The surface we are looking at belongs to an abasic site processing protein from Candidatus Shapirobacteria, possibly a single domain of it. The binder covers a patch of strands and loops, where exposed phenylalanines, prolines and a valine lie among acidic side chains.

The target sequence is: MCGSYSLIPGSKFYSRFSLFNKLPNLPSFSNSRPGQFLPIIYRDNKNIIDVMRWGLIPQWAKNLDFGAKLFNARSETILEKPSFRGSFNSCRCLVPASGFFENRRLFQFKDKSLFSLAGLYSKWESPDGSFLPTFTIITTFPNSLIKPYHDRMPVILDKSSEDLWLNPTSSSKDLFSLFNPNSDEKLEIG

Our starting point is a helical minibinder of 89 residues: DVAREIKIMKNLVEKFREFAEKIAKKETSNANEFRRLFEEFNELYEKVRKHPEEADKYRKEVSTLKKEVFRAYGRVMMELQQDEARRNQ

In silico complex, binder last:
């Protein structure tokens, strides 16, 4: 499972994702972990960046003690799982990243550019009216570069695929086509 | 009255923004006071939710206040977790 990633935003972060708004004084995240609050991008007519907690809590959960905090969603079963089905249909997000970690190895693009991990989010509302936006990272079978280190990898979206992922009118067939592992020619061990 | 609760919620959102800004600038913040403000907002929100006919008049305004609270809460929590991570190194 993907349990850690990095985000070093840099000066072109907001233009890279065509963000409508900003998070003032956005820090770098060298080793993001489940349970942390992290910058996440979603589309509400425009690309919006907000802070969400890693570990999706389904909207139907009764409290924050919901047993399993859902840090990853397997692409193969998203539509079968009640925890992910609703978010796949209407609450897709980008997890901006500089790299991700598997077996203590950093994987990143060879040109060091930013990319996205495909995510799902939920704006969980407790019975007492509290709101907690949470997200999960979608995983798939590893490509040839990742396979020696782990039997899963995050779904990586390049810039051209990000619009398809965020577009509310995208068909399920088109969205599922994005779950195929990317060629390892773009990735390197950093 | 629902209008009174919404006015208080607006004032709380401003306090959240001020706390989030102070924390981002590392000027200090009391985590307990932040938590109390968040709980007060949620109590007022719940009171508004129990009167849906009165609250419908303010639906867009309440939705905006919720989004602003989410941004402030998430930003403060993000900064506190980064501060805690540094202390544990």
């Amino acid at each position: 499972m993907c349990g850690s990633y990095s985000l070093i935003p840099g000066s072109k972060f907001y233009s890279r994702f065509s963000l409508f708004n900003k998070l003032p004084n956005l820090p770098s995240f060298s080793n993001s972990r489940p349970g942390q609050f992290l910058p996440i991008i979603y589309r509400d007519n425009k690309n919006i960046i907000d802070v969400m907690r890693w570990g999706l809590i389904p909207q139907w959960a009764k409290n924050l003690d919901f047993g399993a905090k859902l840090f990853n969603a397997r692409s193969e079963t998203i539509l079968e799982k009640p925890s992910f089905r609703g978010s796949f249909n209407s609450c897709r997000c980008l997890v901006p990243a500089s790299g991700f970690f598997e077996n203590r190895r950093l994987f990143q693009f060879k040109d060091k550019s930013l990319f996205s991990l495909a995510g799902l989010y939920s704006k969980w509302e407790s019975p007492d009216g509290s709101f907690l936006p949470t997200f999960t990272i979608i995983t798939t079978f590893p490509n040839s570069l990742i396979k020696p280190y782990h039997d899963r990898m995050p779904v990586i979206l390049d810039k051209s695929s990000e619009d398809l992922w965020l577009n509310p009118t995208s068909s399920s067939k088109d969205l599922f086509s994005l779950f195929n592992p990317n060629s390892d020619e773009k990735l390197e061990i950093g | 009255d629902v209008a009174r609760e919404i006015k208080i919620m607006k004032n709380l959102v401003e306090k959240f923004r001020e706390f989030a800004e102070k924390i981002a600038k590392k000027e200090t913040s009391n985590a307990n006071e932040f938590r109390r403000l968040f709980e007060e907002f949620n109590e007022l929100y719940e009171k508004v939710r129990k009167h849906p006919e009165e609250a419908d008049k303010y639906r867009k305004e309440v939705s905006t206040l919720k989004k602003e609270v989410f941004r402030a809460y998430g930003r403060v929590m993000m900064e506190l977790q980064q501060d805690e991570a540094r202390r544990n190194q």

Nothing here is measured at the bench; structures and binding effects alike are computed predictions. In each round, a script makes substitutions in the best design so far, which we will call the reference.

Round 1 makes E46D on the binder's helix 2, with K66D and R71H on helix 3. E46 rests against target D128, K66 lies on target F131, and R71 forms a salt bridge with target D50. The variant scores below the reference and has no reliable placement on the target. Removing positive charge beside an acidic surface may be the cost.

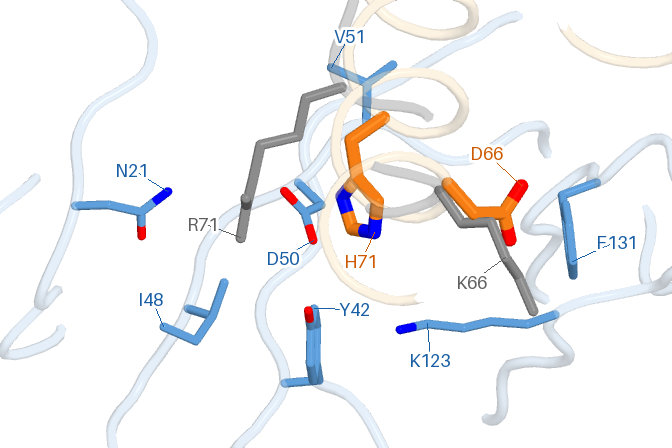
K66D and R71H, laid onto the earlier pose near target D50, K123 and F131, with old side chains gray, new ones orange and target residues blue. Throughout, dashed lines are the polar contacts of just the one model drawn; the text goes by what most predictions agree on, which may be fewer bonds.

Round 2 brings E46Q, Y73Q and Q82H. Binder E46 touches target D128, while Y73 and Q82, on helix 3, meet target F37 and F29. The result is about level with the reference, which stays. Q46 and Q73 hydrogen-bond to the target backbone at D128 and F131, and H82 leans on target P27. New polar contacts may roughly repay the lost aromatic packing.

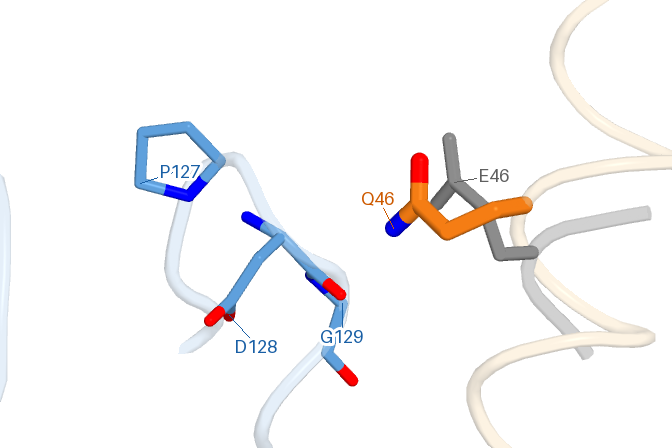
E46Q beside target P127, D128 and G129.

In round 3, helix 3 receives R75E, M77F and M78Y. R75 hydrogen-bonds to the backbone of target P24 and N25. Both methionines cover target F37, and M78 also reaches target F29 and V51. This design is expected to be a weaker binder, and its pose is uncertain. Rigid rings may fit less well than flexible methionines, and glutamate cannot donate arginine's hydrogen bonds.

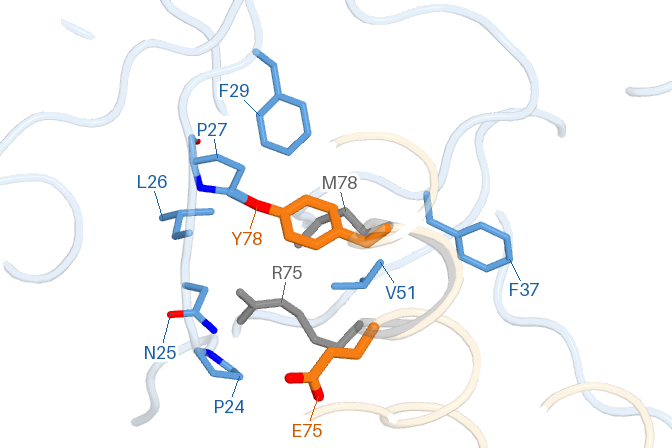
M78Y and R75E among target P24, N25, F29, F37 and V51.

Round 4 combines E46W, Q81L and Q82M. E46 sits against target D128 and Q82 against target F29. Q81, on helix 3, lies along target Q36 and F37 and hydrogen-bonds to the latter's backbone. The variant scores below the reference, without a dependable pose. Leucine's side chain cannot make that bond, which is one plausible cause.

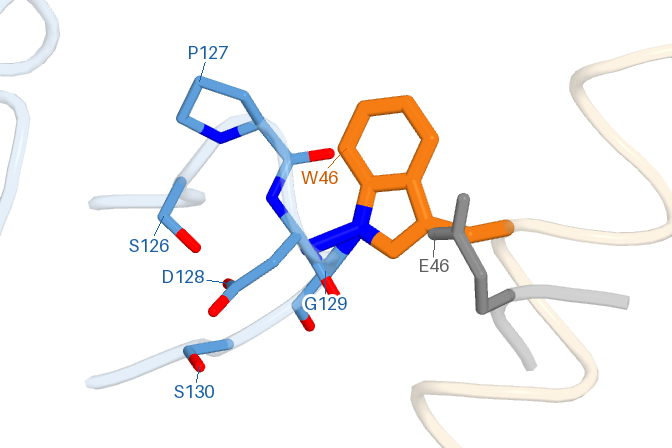
E46W at the target loop around P127 and D128.

For round 5 we have F70D, G74F and R75K, all on helix 3. F70 nestles against target F131, L132 and P133, G74 grazes target F37 and V51, and R75 bonds to the backbone of target P24 and N25. The prediction is a weaker binder, with no settled position. Aspartate probably suits the nonpolar patch poorly, and a ring may not fit where glycine sits.

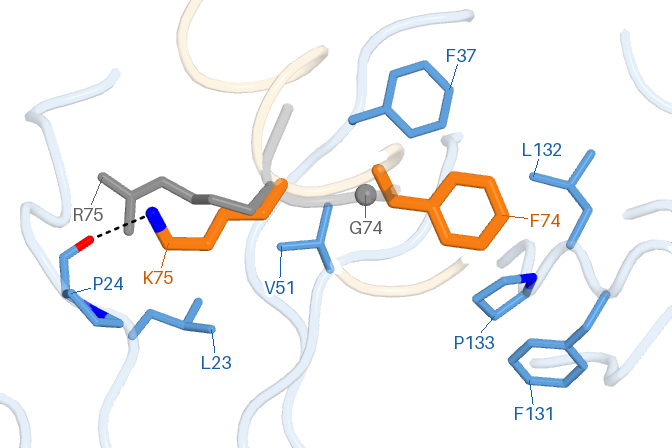
G74F and R75K near target L23, P24, F37 and V51.

Round 6 makes N42H on helix 2, with K67W and R71Q on helix 3. N42 only brushes target G129 and S130, while K67 and R71 form salt bridges with target D44 and D50. The variant scores above the reference and takes its place, carrying all three substitutions forward.

Binder H42 now hydrogen-bonds to the backbone of target D128. W67 lies against target Y42, K123 and P133 and hydrogen-bonds to that tyrosine, while Q71 bonds to target Y42 and D50. Binder R75 takes over the salt bridge to D50, and binder E79 bonds to target N25. The added packing and hydrogen bonding seem to outweigh the original charge pairs, though we cannot credit any one substitution.

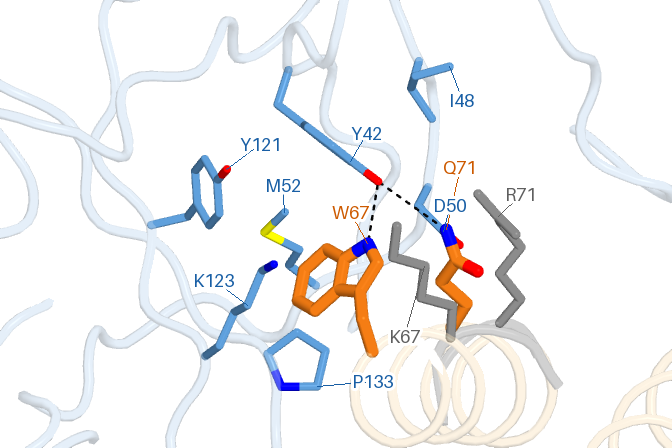
K67W and R71Q with target Y42, D50, K123 and P133.

Round 7 pairs W67K with R86K on helix 3. W67 touches target Y42, K123 and P133, whereas R86 has no lasting partner. The pair scores below the reference. Neither lysine holds on to the target, and binder Q71 and R75 lose their bonds to target D50. In this pose, the tryptophan may help keep its neighbors in place.

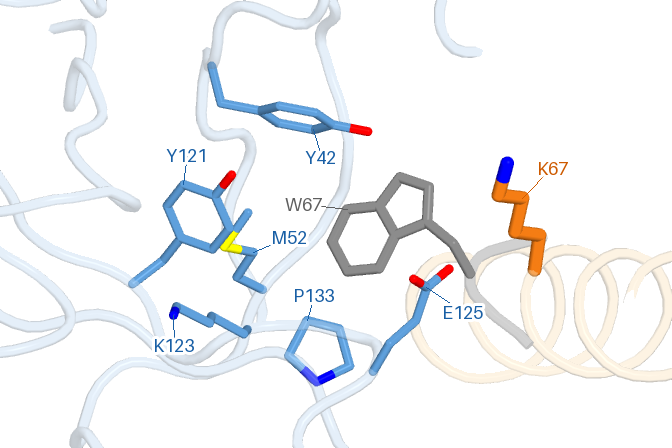
W67K near target Y42, K123, E125 and P133.

Round 8 introduces S29E and R36K, at helix 2 positions with no persistent target contact. Predicted binding is essentially unchanged, and we keep the reference. The new side chains also stay clear of the target, which probably explains the indifference.

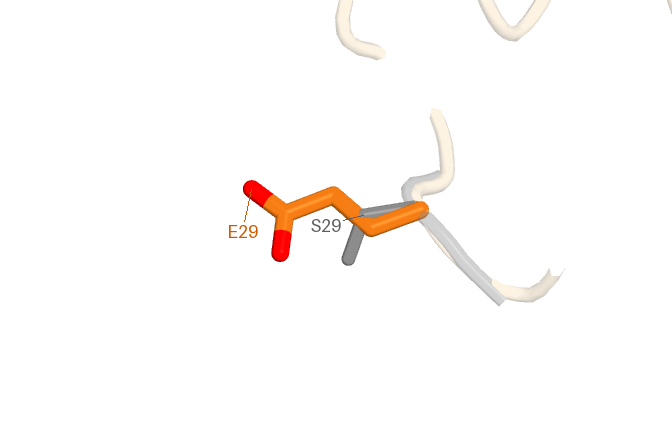
S29E, with no target residue near enough to draw.

In round 9 the substitutions are A20L and H42F. A20, on helix 1, does not engage the target, while H42 touches target G129 and bonds to the backbone of target D128. The design scores far below the reference and cannot be placed reliably. Phenylalanine may sit badly against that polar loop, or the larger leucine may disturb the binder's own packing.

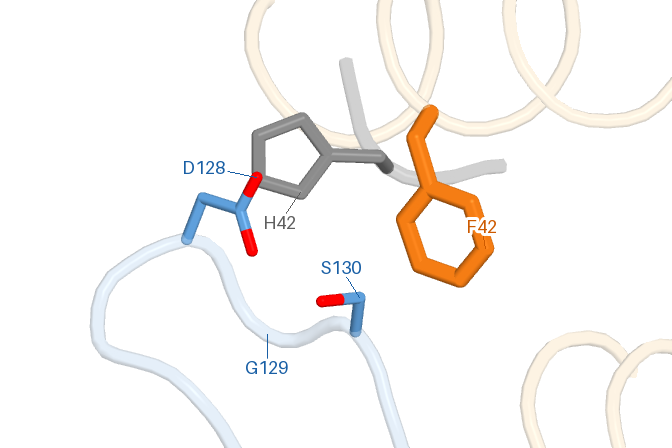
H42F beside target D128, G129 and S130.

Round 10 changes helix 3 with F70E, M77W and E79S. F70 covers target F131, L132 and P133, M77 meets target F37, and E79 hydrogen-bonds to target N25. We expect a much weaker binder, and no trustworthy pose emerges. An acid on the nonpolar patch and a bulky ring at 77 are both reasonable suspects.

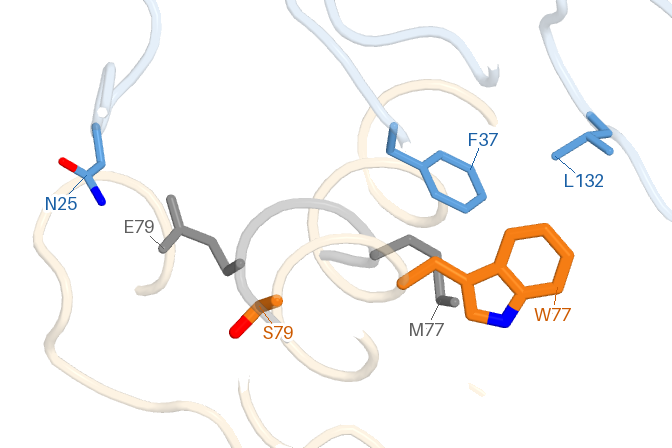
M77W and E79S, laid onto the earlier pose near target N25, F37 and L132.

Round 11 tries F38L, E79Y and Q81L. F38, on helix 2, skims target F131, E79 bonds to target N25, and Q81 bonds to the backbone of target F37. This variant scores far below the reference, with its placement unresolved. As in round 4, losing the glutamine's hydrogen bond may matter, but other changes again come with it.

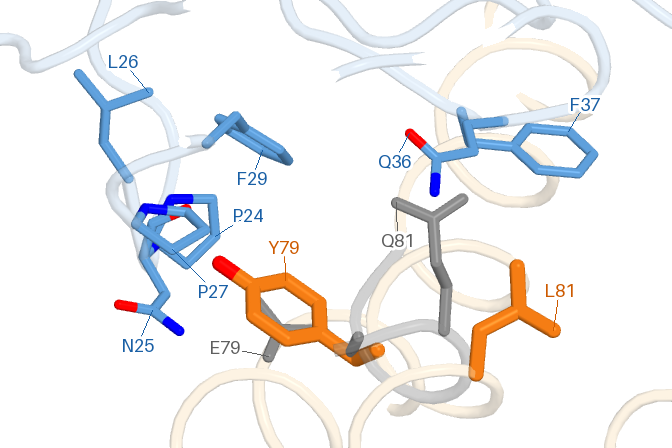
Q81L and E79Y, laid onto the earlier pose near target N25, Q36 and F37.

Round 12 takes F41Y and Y45F on helix 2, together with Q81I. F41 has no regular target contact, Y45 hydrogen-bonds to target E125, and Q81 holds the backbone of target F37. A much weaker binder is predicted, with no clear pose. Both Y45F and Q81I remove groups that bond to the target, a likely source of the loss.

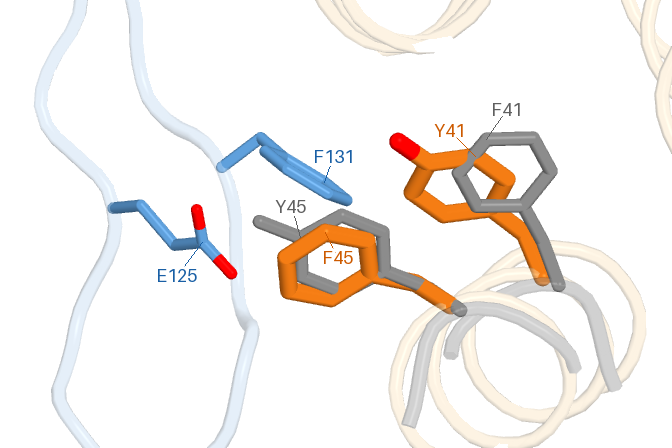
Y45F and F41Y, laid onto the earlier pose near target E125 and F131.

Round 13 makes H42L, F70R and Q71M. H42 bonds to the backbone of target D128, F70 sits on the patch around target F131, and Q71 bonds to target Y42 and D50. The variant scores on a par with the reference and is not carried forward. L42 hardly reaches the target, but R70 still lies on target F131 and P133, and M71 rests on target D50. Arginine's long side chain may partly stand in for the ring, and the hydrogen bonds from 42 and 71 appear dispensable here.

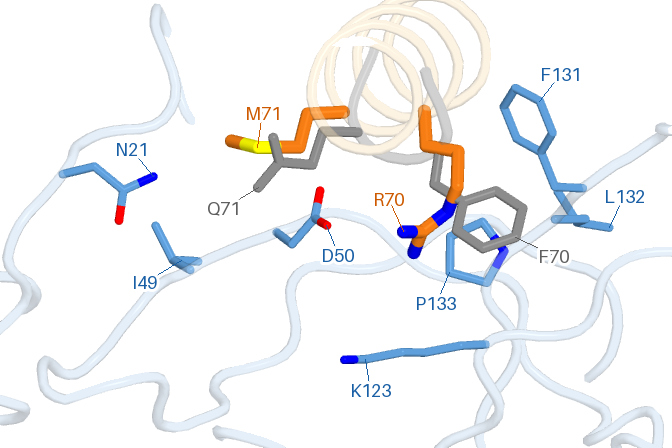
F70R and Q71M with target D50, F131 and P133.

In round 14 we have F38D and M78L. F38 just reaches target F131, while M78 fits among target F29, F37, P39 and V51. The result scores below the reference and lacks a convincing pose. Branched leucine may fill that hollow less well, or aspartate may unsettle helix 2.

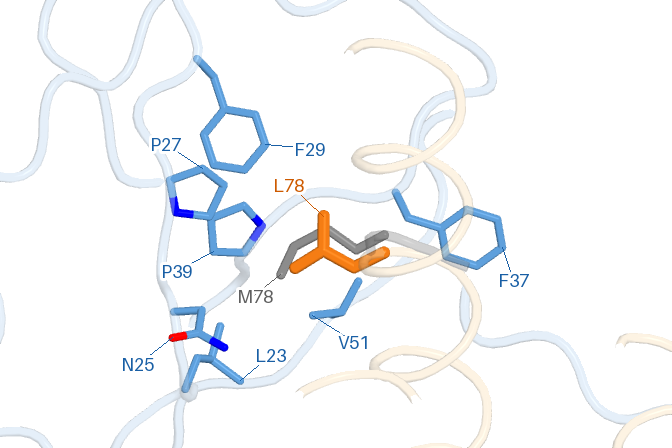
M78L among target F29, F37, P39 and V51.

Round 15 brings F41L, K66E and R75L. F41 stays off the target, K66 pairs with target E125 and touches target F131, and R75 pairs with target D50 and touches target L23. Expected binding is about the same, so the reference stands. E66 finds a salt bridge with target K123, although it sits near the like charge of target E125, and L75 contacts target L23 and P24. A new charge partner and nonpolar packing may offset the losses.

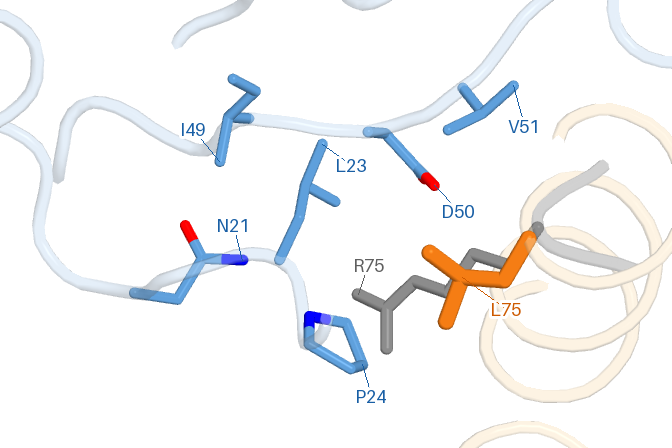
R75L near target L23, P24 and D50.

Round 16 combines F70L, R75E and Q82W. F70 lies on the patch around target F131, R75 bridges to target D50, and Q82 rests on target P27 and F29. The design scores far below the reference, and its position is indeterminate. Since leucine is tolerated at 75, repulsion between glutamate and target D50 is plausible, though the smaller residue at 70 or the larger one at 82 could also contribute.

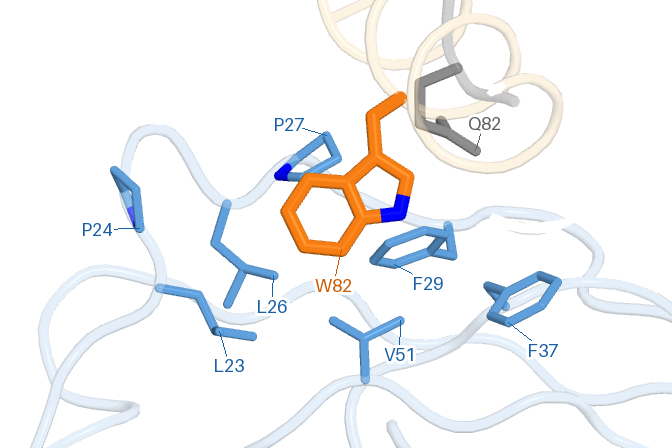
Q82W near target P27, F29 and F37.

Round 17 pairs F41Y with W67K. F41 has no stable target contact, and W67 lies against target Y42, K123 and P133. The variant scores far above the reference and replaces it, with both substitutions kept.

The binder shifts on the surface. K67 now forms a salt bridge with target E125 and leans on target F131. Helix 1 joins in, with L12 against target G129 and K15 bonded to target S130, and binder N30 reaches the backbone of target P24. Binder H42 and Y45 give up their hydrogen bonds to the target.

Y41 itself has no steady partner on the target, so the contacts do not explain its role. Notice that each substitution has already appeared in a losing variant, in round 7 or 12. Perhaps together they favor a pose that those combinations do not.

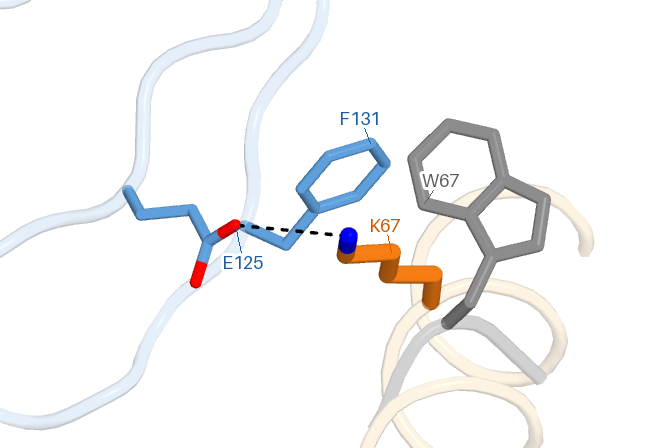
W67K near target E125 and F131, with the old binder laid onto the new pose.

Round 18 makes K15R, K66D and Q81R. K15 pairs with target D128 and bonds to target S130, K66 pairs with target E125, and Q81 bonds to the backbone of target F37. This is expected to be a much weaker binder. It adopts a different pose, with R15 near the like charge of target K22, D66 bonded to target N25, and R81 paired with target D50. An acid facing target E125 and the loss of the glutamine may both disfavor the previous arrangement.

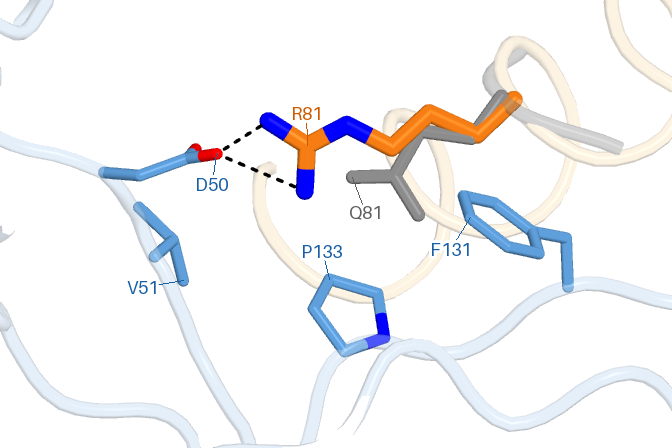
Q81R near target D50 and F131, with the old binder laid onto the new pose.

The best design overall is therefore the one from round 17. It scores far above the start and has a confidently predicted interface, yet differs only by F41Y, N42H and R71Q, because position 67 has returned to lysine.

Its sequence is: DVAREIKIMKNLVEKFREFAEKIAKKETSNANEFRRLFEEYHELYEKVRKHPEEADKYRKEVSTLKKEVFQAYGRVMMELQQDEARRNQ

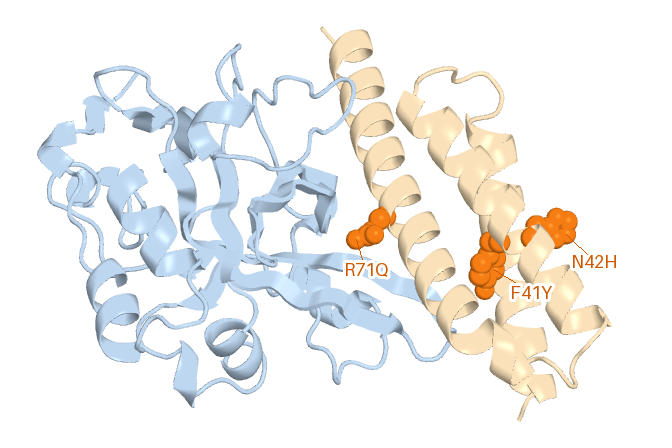
The whole final complex, with the target pale blue, the binder pale orange and side chains that differ from the start as orange spheres.

So what does this target want? The predictions favor a helix that lays nonpolar side chains across its exposed phenylalanines. Binder Y73, M77 and M78 cover target F37, with M78 also reaching target F29 and V51. Binder F70 covers target F131, and arginine can serve there in one combination. Glutamine is favored at 81, where it hydrogen-bonds to the target backbone, and Q82 adds a similar bond at target S28.

Around that core, the predictions favor positive charges facing the target's acids: binder K15 with target D128, K66 and K67 with target E125, and R75 with target D50. There is some latitude at 66 and 75, and the preference at 67 appears to depend on the pose, with lysine favored alongside binder Y41.

They argue against acids at 70, glutamate at 75, aspartate at 66, and replacing M77, M78 or Q81. Every variant with one of those changes scores below its reference, but each carries other substitutions too, so these cautions remain inferences from recurring patterns.